# A nanobody against GrpE, mutation by mutation

Our target is GrpE from Candidatus Uhrbacteria, possibly just one domain of it. GrpE proteins are nucleotide exchange factors for the chaperone DnaK. The site combines a helical face with neighbouring strands and a loop, and our binder is a nanobody.

Everything said here about structure and binding is computed, not measured.

The target sequence: MTDANDEVVSDGTVNDEGAGSAVNGGRPTLEEQNAEYLAGWKRALADYENLQKRNSEARDDDRRRVRINMAQELLPVVDNFDQAIKFAPTEVPDNLKSWFAGIQHIARQFEEVLKSLGVEPIKAVGEAFNPNIHESGGSKFDESKPEHEVIEELIKGWKLGEIVLRPSKVIVNEK

The starting nanobody: QVQLVESGGGLVQPGRSLRLSCAASGYDLASLSTAWYRQAPGKQRELVASIFYSGLINYADSVKGRFTISRDNGKNTVYLQMNSLKPEDTAVYYCNVGSGDYWGQGTQVTVSS

Here is the predicted structure of the unmutated complex.
């Protein structure tokens, strides 16, 4: 669609000097026909722009859904590394320290993959319990901490922007 | 309040079997990872077996083939079946849900002639 100027077609054999348009009793003049075509072109352009906007929004939604699906497939793997590290001995024997450090590095690499998808961990320990982002896996009484504070994270929670992919499983202080 | 209670320990002869139980109240063990640890006198607490919430199971090398960890979701209980017991298995056994500060009293296992 080039900027082709649609030439106004004049029936130049008529010597009615255009004044007839305004007095033609309802028949459109060339000027009125050109305005109608311009309006039609403007409507078509607006429709095209609206379609392109909707297509762009649909593509963004699809990309987000793919990222959510990919993250969901990775969560069990990340969990297994987190649990293996969490249950490791307090002091790793000297002959296994390098191997254990390698396992921890791989776990961090998986978290970096989640971050590249826009997936971030949910903050848990030290926060007030929030049932929208935390799930209670139990409670303990700790006099030194505020009531309803998350005092331990058992399983990491994950979010993509405002979308909670999985809440954190936590232990809550209940007095 | 949540609580974990270990039971099933005792004095047994080498080669015999025991079954330890970890019963939870306030926890839902079906949705949590649980591990058995043991601590012998004068030694650090060591991991014996774990069962992740996904069902993945791990054992310490010293107990592989002799011990079996399992979970009964209907009873909210995790078990440690200990077969072919050796004197080296003598310890207090603890269960834990990955909570570093929340340990039960444990159950004593003594393997001796």
């Amino acid at each position: 669609m080039t900027d082709a100027n649609d030439e106004v077609v004049s029936d130049g054999t008529v010597n009615d000097e255009g004044a007839g348009s305004a007095v033609n009793g309802g028949r459109p003049t060339l000027e009125e026909q050109n305005a109608e075509y311009l309006a039609g072109w403007k409507r078509a352009l607006a429709d095209y722009e609206n379609l392109q906007k909707r297509n762009s929004e649909a593509r963004d939604d699809d990309r987000r859904r793919v990222r959510i699906n990919m993250a969901q497939e990775l969560l069990p793997v990340v969990d297994n590394f987190d649990q293996a590290i969490k249950f490791a001995p307090t002091e790793v024997p000297d002959n296994l320290k390098s191997w254990f450090a390698g396992i921890q590095h791989i776990a961090r690499q998986f978290e970096e993959v989640l971050k590249s998808l826009g997936v971030e961990p949910i903050k848990a320990v030290g926060e007030a319990f929030n049932p929208n982002i935390h799930e209670s896996g139990g409670s303990k009484f700790d006099e030194s901490k505020p009531e309803h504070e998350v005092i331990e994270e058992l399983i990491k929670g994950w979010k993509l922007g405002e979308i909670v992919l999985r809440p954190s499983k936590v232990i809550v202080n209940e007095k | 309040q949540v609580q974990l209670v270990e039971s099933g320990g005792g004095l047994v002869q080498p080669g015999r079997s025991l079954r330890l139980s970890c019963a939870a109240s306030g926890y839902d063990l079906a949705s949590l990872s649980t591990a058995w640890y043991r601590q012998a006198p004068g030694k650090q607490r060591e991991l014996v077996a774990s069962i992740f919430y996904s069902g993945l199971i791990n054992y310490a090398d010293s107990v592989k083939g002799r011990f079996t960890i399992s979970r009964d979701n209907g009873k909210n209980t995790v078990y440690l079946q200990m077969n072919s017991l050796k004197p080296e298995d003598t310890a207090v056994y603890y269960c834990n849900v990955g909570s570093g500060d929340y340990w039960g009293q444990g159950t004593q296992v003594t393997v001796s002639s």

We number each chain sequentially, without an antibody numbering scheme, and every mutation is in the binder. At the outset, the binder's Phe52 lies against the target helix at Asn80, Gln83, Ala84 and Phe87, while its Leu32 and Tyr27 reach the target strands. We compare each candidate with the parent sequence, the best design up to that point.

## 1. Ser33Ala/Gly98Asn/Ser99Gly

Given Ser33Ala/Gly98Asn/Ser99Gly, the model expects improved binding. In CDR3, Gly98 only grazes the target, whereas Asn98 rests against target Leu154 and hydrogen-bonds to its backbone. In CDR1, Ala33 gives up serine's hydrogen bond to target Gln83 but still touches Gln83 and Phe87. Gly99 loses a bond to target Glu152. The new backbone contact may outweigh these losses, though we cannot separate the mutations. This becomes the parent sequence.

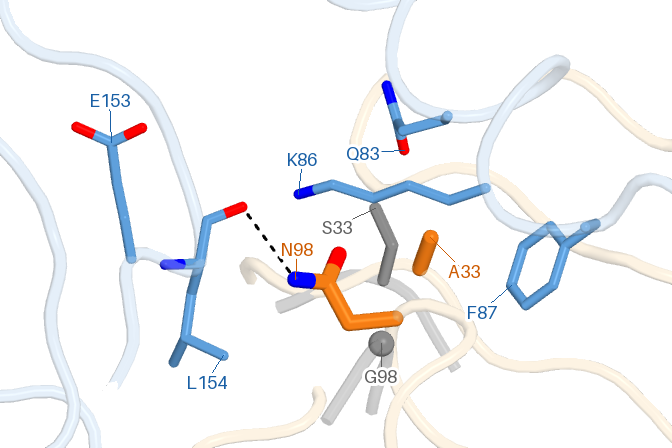
Gly98Asn and Ser33Ala near target Gln83, Phe87 and Leu154, with old side chains gray, new ones orange and target residues blue. Dashes in these pictures mark polar contacts in a single prediction; the text counts only contacts that most of the models share.

## 2. Phe52Thr/Tyr102Arg

Following Phe52Thr/Tyr102Arg, predicted binding is sharply reduced, and the model cannot place the nanobody reliably. Tyr102 in CDR3 has no stable contact in the parent sequence, so suspicion falls on CDR2: threonine is probably too small to cover the helix as Phe52 does. We keep the parent sequence.

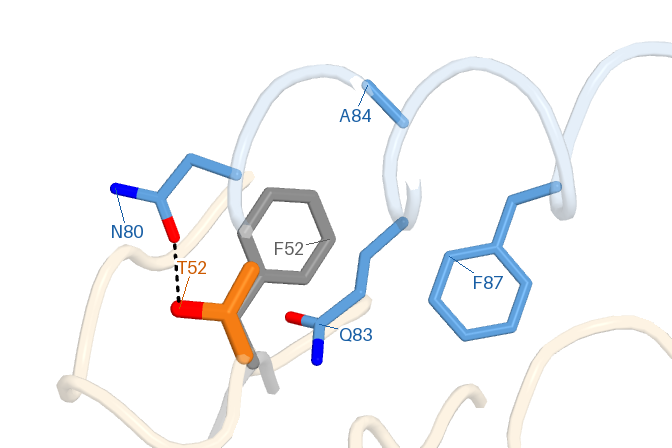
Phe52Thr with target Asn80, Gln83, Ala84 and Phe87.

## 3. Asp28Leu/Leu32Phe/Tyr102Pro

As for Asp28Leu/Leu32Phe/Tyr102Pro, it is predicted to bind far more loosely, with no trustworthy placement. Phenylalanine might crowd target Leu154, where Leu32 sits. Leu28 removes a negative charge near target Lys169, and proline could distort CDR3. These remain guesses, and we discard the candidate.

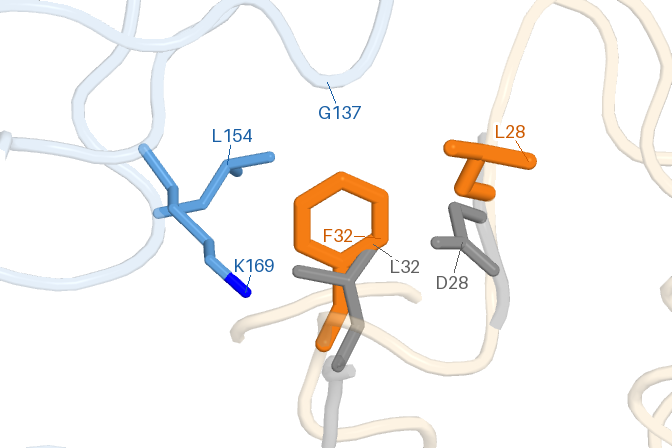
Leu32Phe and Asp28Leu with target Gly137, Leu154 and Lys169.

## 4. Tyr53Ser/Ser54Thr

The Tyr53Ser/Ser54Thr variant may well bind more tightly than the parent sequence, by the model's estimate. In CDR2, Ser53 surrenders tyrosine's contacts with target Asp79 and Ile155, but adds a side-chain hydrogen bond to Gln83 alongside the existing backbone one. Thr54 keeps serine's bond to target Asn80 and, with its extra methyl, nestles against Pro76 and Asn80. Binder Leu56 now reaches Asn80 too. Small hydroxyl side chains seem to fit this helix closely, and this is our new parent sequence.

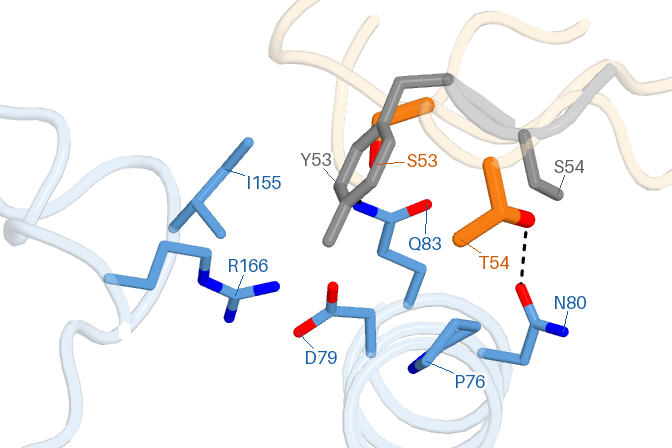
Tyr53Ser and Ser54Thr with target Pro76, Asp79, Asn80, Gln83 and Ile155.

## 5. Leu32Met/Thr54Asn

Given Leu32Met/Thr54Asn, we expect greatly diminished binding. Met32 still meets target Leu154, and Asn54 still hydrogen-bonds to Asn80, but threonine's snug contact with Pro76 and Asn80 disappears. The hydrogen bond alone may be insufficient, or flexible methionine may fit less well. The parent sequence stands.

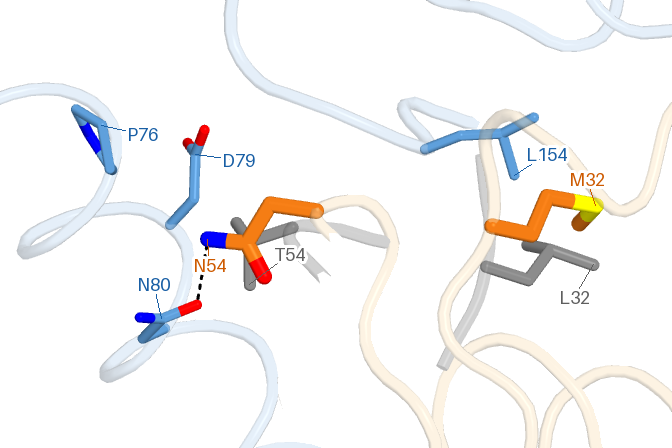
Thr54Asn and Leu32Met with target Pro76, Asn80 and Leu154.

## 6. Ser53Leu/Asn98Gln

Following Ser53Leu/Asn98Gln, computed binding is reduced. Leu53 reaches target Ile155 but has no hydroxyl to offer Gln83. Gln98 touches target Leu154, while Asn98 in this parent lies against Lys86. The salt bridge from binder Asp28 to target Lys169 also goes. The lost polar contacts plausibly cost more than the new contacts return, and neither mutation is kept.

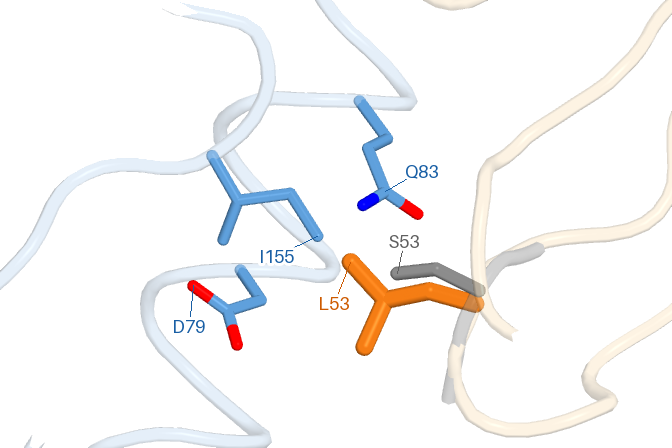
Ser53Leu with target Asp79, Gln83 and Ile155.

## 7. Leu32Ile/Phe52Leu/Gly99Ala

With Leu32Ile/Phe52Leu/Gly99Ala, the nanobody is predicted to bind much more loosely. Ile32 retains target Leu154, and Ala99, like glycine, only brushes the helix. Leu52 keeps much of phenylalanine's footprint but loses target Ala84, suggesting that this surface prefers a broad, flat ring. We stay with the parent sequence.

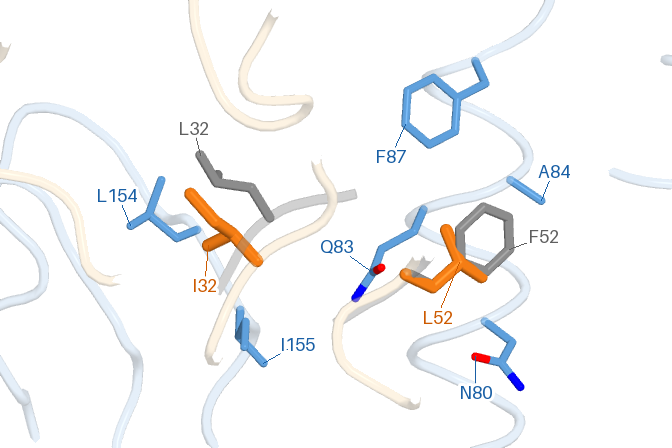
Phe52Leu and Leu32Ile with target Gln83, Ala84, Phe87 and Leu154.

## 8. Tyr27Asp/Asp28Asn/Gly99His

The Tyr27Asp/Asp28Asn/Gly99His variant may well bind far less tightly, according to the model. Position 27 moves from target Ile171 to Gly137, and neutral Asn28 cannot keep the salt bridge to Lys169. His99 meets target Lys86 and Phe87 and bonds to the Lys86 backbone, but the binder shifts position, perhaps to accommodate it. We set this candidate aside.

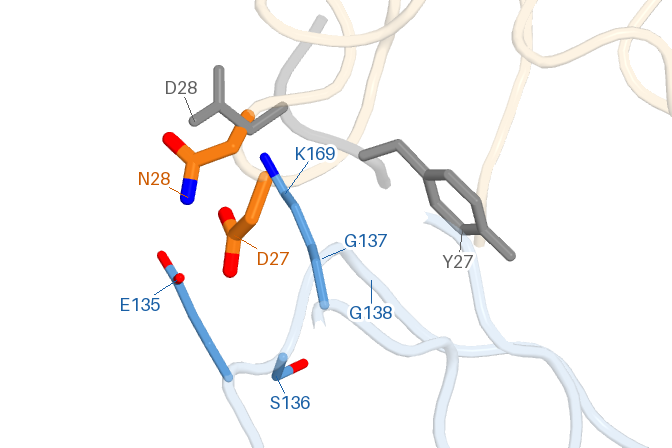
Tyr27Asp and Asp28Asn near target Gly137 and Lys169, with the old binder laid onto the new pose.

## 9. Ala35Lys/Phe52Arg

Given Ala35Lys/Phe52Arg, the model expects much weaker binding and finds no convincing arrangement. Both original residues touch target Phe87. Long, positively charged replacements probably suit that hydrophobic patch poorly, especially with target Lys86 next door. The parent sequence is unchanged.

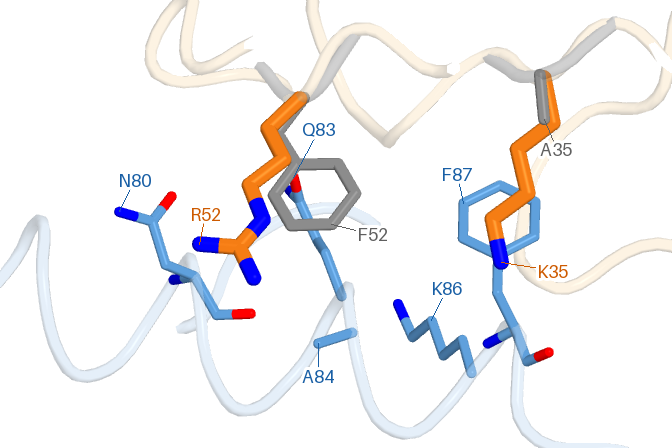
Phe52Arg and Ala35Lys near target Lys86 and Phe87, with the variant laid onto the earlier design's pose.

## 10. Gly26Thr/Leu56Arg/Asn98Gly

Following Gly26Thr/Leu56Arg/Asn98Gly, predicted binding falls steeply, leaving no dependable pose. In the parent sequence, Gly26 skims the target loop around Gly138, Leu56 touches Asn80, and Asn98 touches Lys86. The starting design docks with Gly98, so added bulk at 26 or charge at 56 may contribute. None is carried forward.

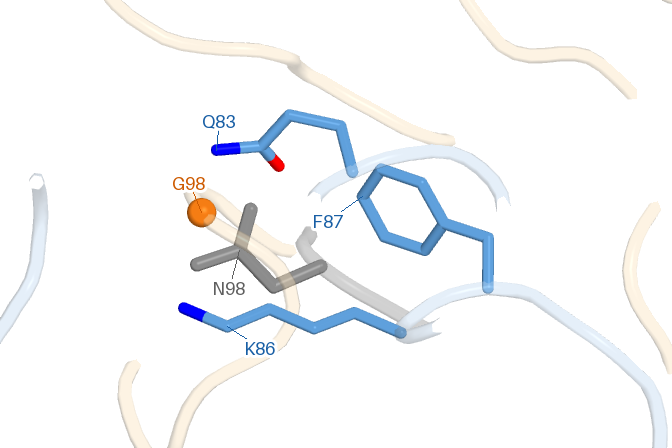
Asn98Gly with target Gln83, Lys86 and Phe87.

## 11. Leu32Ile/Ala33Ser/Leu56Phe

As for Leu32Ile/Ala33Ser/Leu56Phe, it is expected to bind more loosely. Ile32 and Ser33 preserve their neighbours, although serine does not recover its original hydrogen bond to target Gln83. Phe56 largely loses leucine's contact with target Asn80, a possible cause, even as binder Asn98 gains a bond to Lys86. We retain the parent sequence.

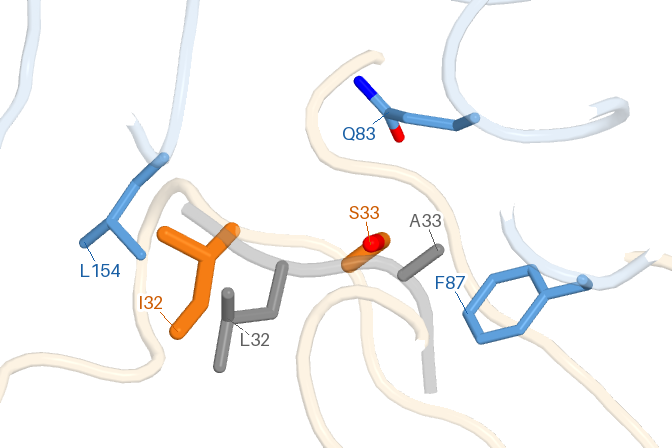
Ala33Ser and Leu32Ile with target Gln83, Phe87 and Leu154.

## 12. Tyr27Asp/Ser53Thr

The Tyr27Asp/Ser53Thr variant may well bind about as tightly as the parent sequence, the model suggests. Thr53 preserves serine's hydrogen bonding to target Gln83. Asp27 leaves target Ile171 for Gly137 and a salt bridge with Lys169, apparently an even trade. So Tyr27Asp alone is unlikely to explain candidate 8. Without a gain, the parent sequence stays.

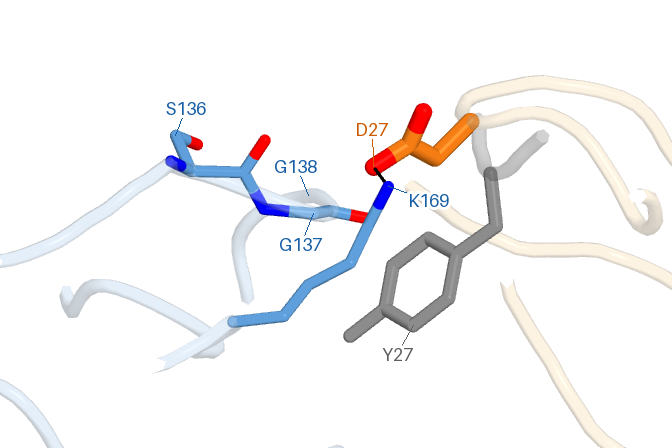
Tyr27Asp near target Gly137 and Lys169, with the old binder laid onto the new pose.

## 13. Thr34Val/Gly100Asn

Given Thr34Val/Gly100Asn, the model expects improved binding. Val34 in CDR1, like threonine, scarcely reaches target Phe87. In CDR3, Gly100 has no lasting contact, whereas Asn100 hydrogen-bonds to target Glu152, a natural partner for its amide. Elsewhere, binder Leu32 extends to Ile155, and Val2 and Tyr37 bond to the target backbone at Ser139 and Phe87. Either mutation might help settle the interface, and the pair enters the parent sequence.

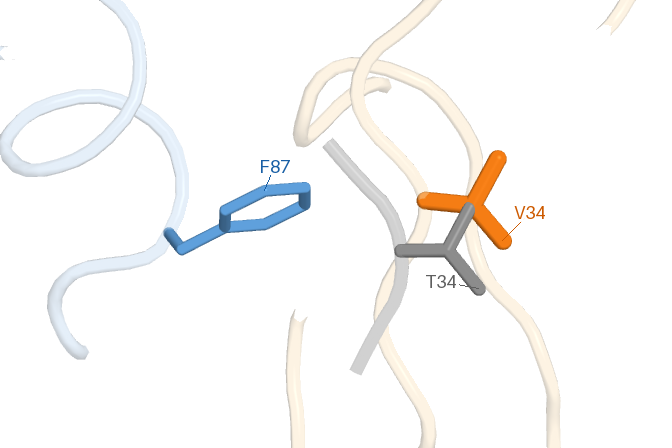
Thr34Val beside target Phe87.

## 14. Leu32Val/Ser53Lys

Following Leu32Val/Ser53Lys, computed binding is greatly reduced. The shorter Val32 keeps target Leu154 but loses Ile155. Lys53 reaches Ile155, yet forfeits the side-chain bond to Gln83 and brings its positive charge close to target Arg166. Poorer fit and repulsion probably both count, so we keep the parent sequence.

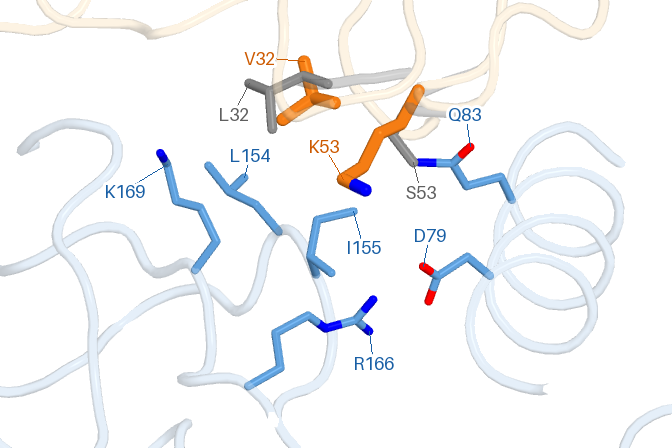
Ser53Lys and Leu32Val with target Gln83, Leu154, Ile155 and Arg166.

## 15. Tyr27Asn/Ser53Asn/Gly99Thr

With Tyr27Asn/Ser53Asn/Gly99Thr, the nanobody is predicted to bind far more loosely. Asn53 maintains the bonding to target Gln83. Asn27, however, nearly loses target Ile171 without aspartate's compensating salt bridge, and Thr99 makes only a glancing contact with Glu152. The latest gains at binder Val2, Leu32 and Tyr37 vanish, suggesting a wider loosening. The parent sequence stands.

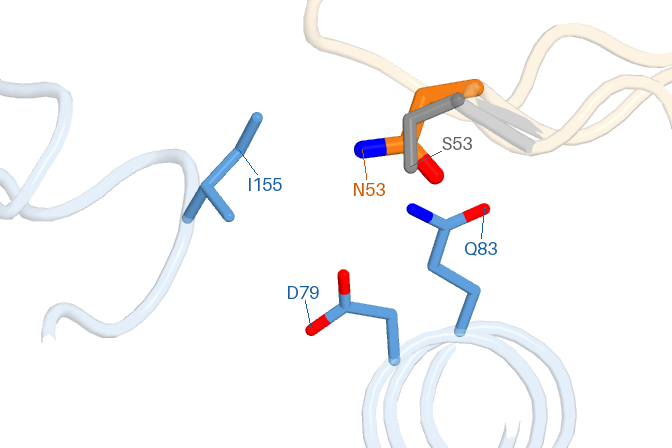
Ser53Asn with target Asp79, Gln83 and Ile155.

## What this target wants

Candidate 13 is the best design overall, with a confidently modelled interface and far better predicted binding than the start. It carries Ser33Ala/Thr34Val/Tyr53Ser/Ser54Thr/Gly98Asn/Ser99Gly/Gly100Asn.

Its sequence: QVQLVESGGGLVQPGRSLRLSCAASGYDLASLAVAWYRQAPGKQRELVASIFSTGLINYADSVKGRFTISRDNGKNTVYLQMNSLKPEDTAVYYCNVNGNDYWGQGTQVTVSS

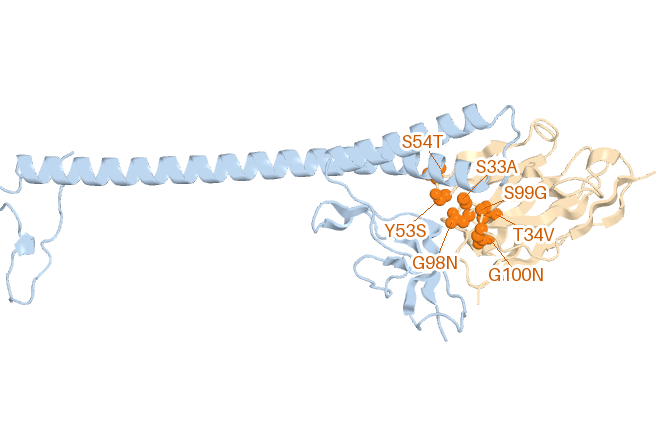
The final complex, with the target pale blue, the binder pale orange and side chains that differ from the start as orange spheres.

Because the mutations always come in groups, each preference is an inference. On the helix, the predictions favor covering target Phe87 with an aromatic ring at binder position 52, small Ala33 and Ala35, and framework Tyr37. They favor a small hydroxyl side chain at 53 for target Gln83, threonine at 54 for Pro76 and Asn80, and leucine at 56.

On the strands, they favor binder Leu32 against target Leu154 and Ile155, with asparagines at 98 and 100 bonding to the strand backbone and Glu152. Position 27 appears to accept either tyrosine against target Ile171 or aspartate paired with Lys169.

They disfavor replacing the binder's Phe52 or Leu32, enlarging Gly99, removing the charge of Asp28, and putting positive side chains against target Phe87 or near Arg166.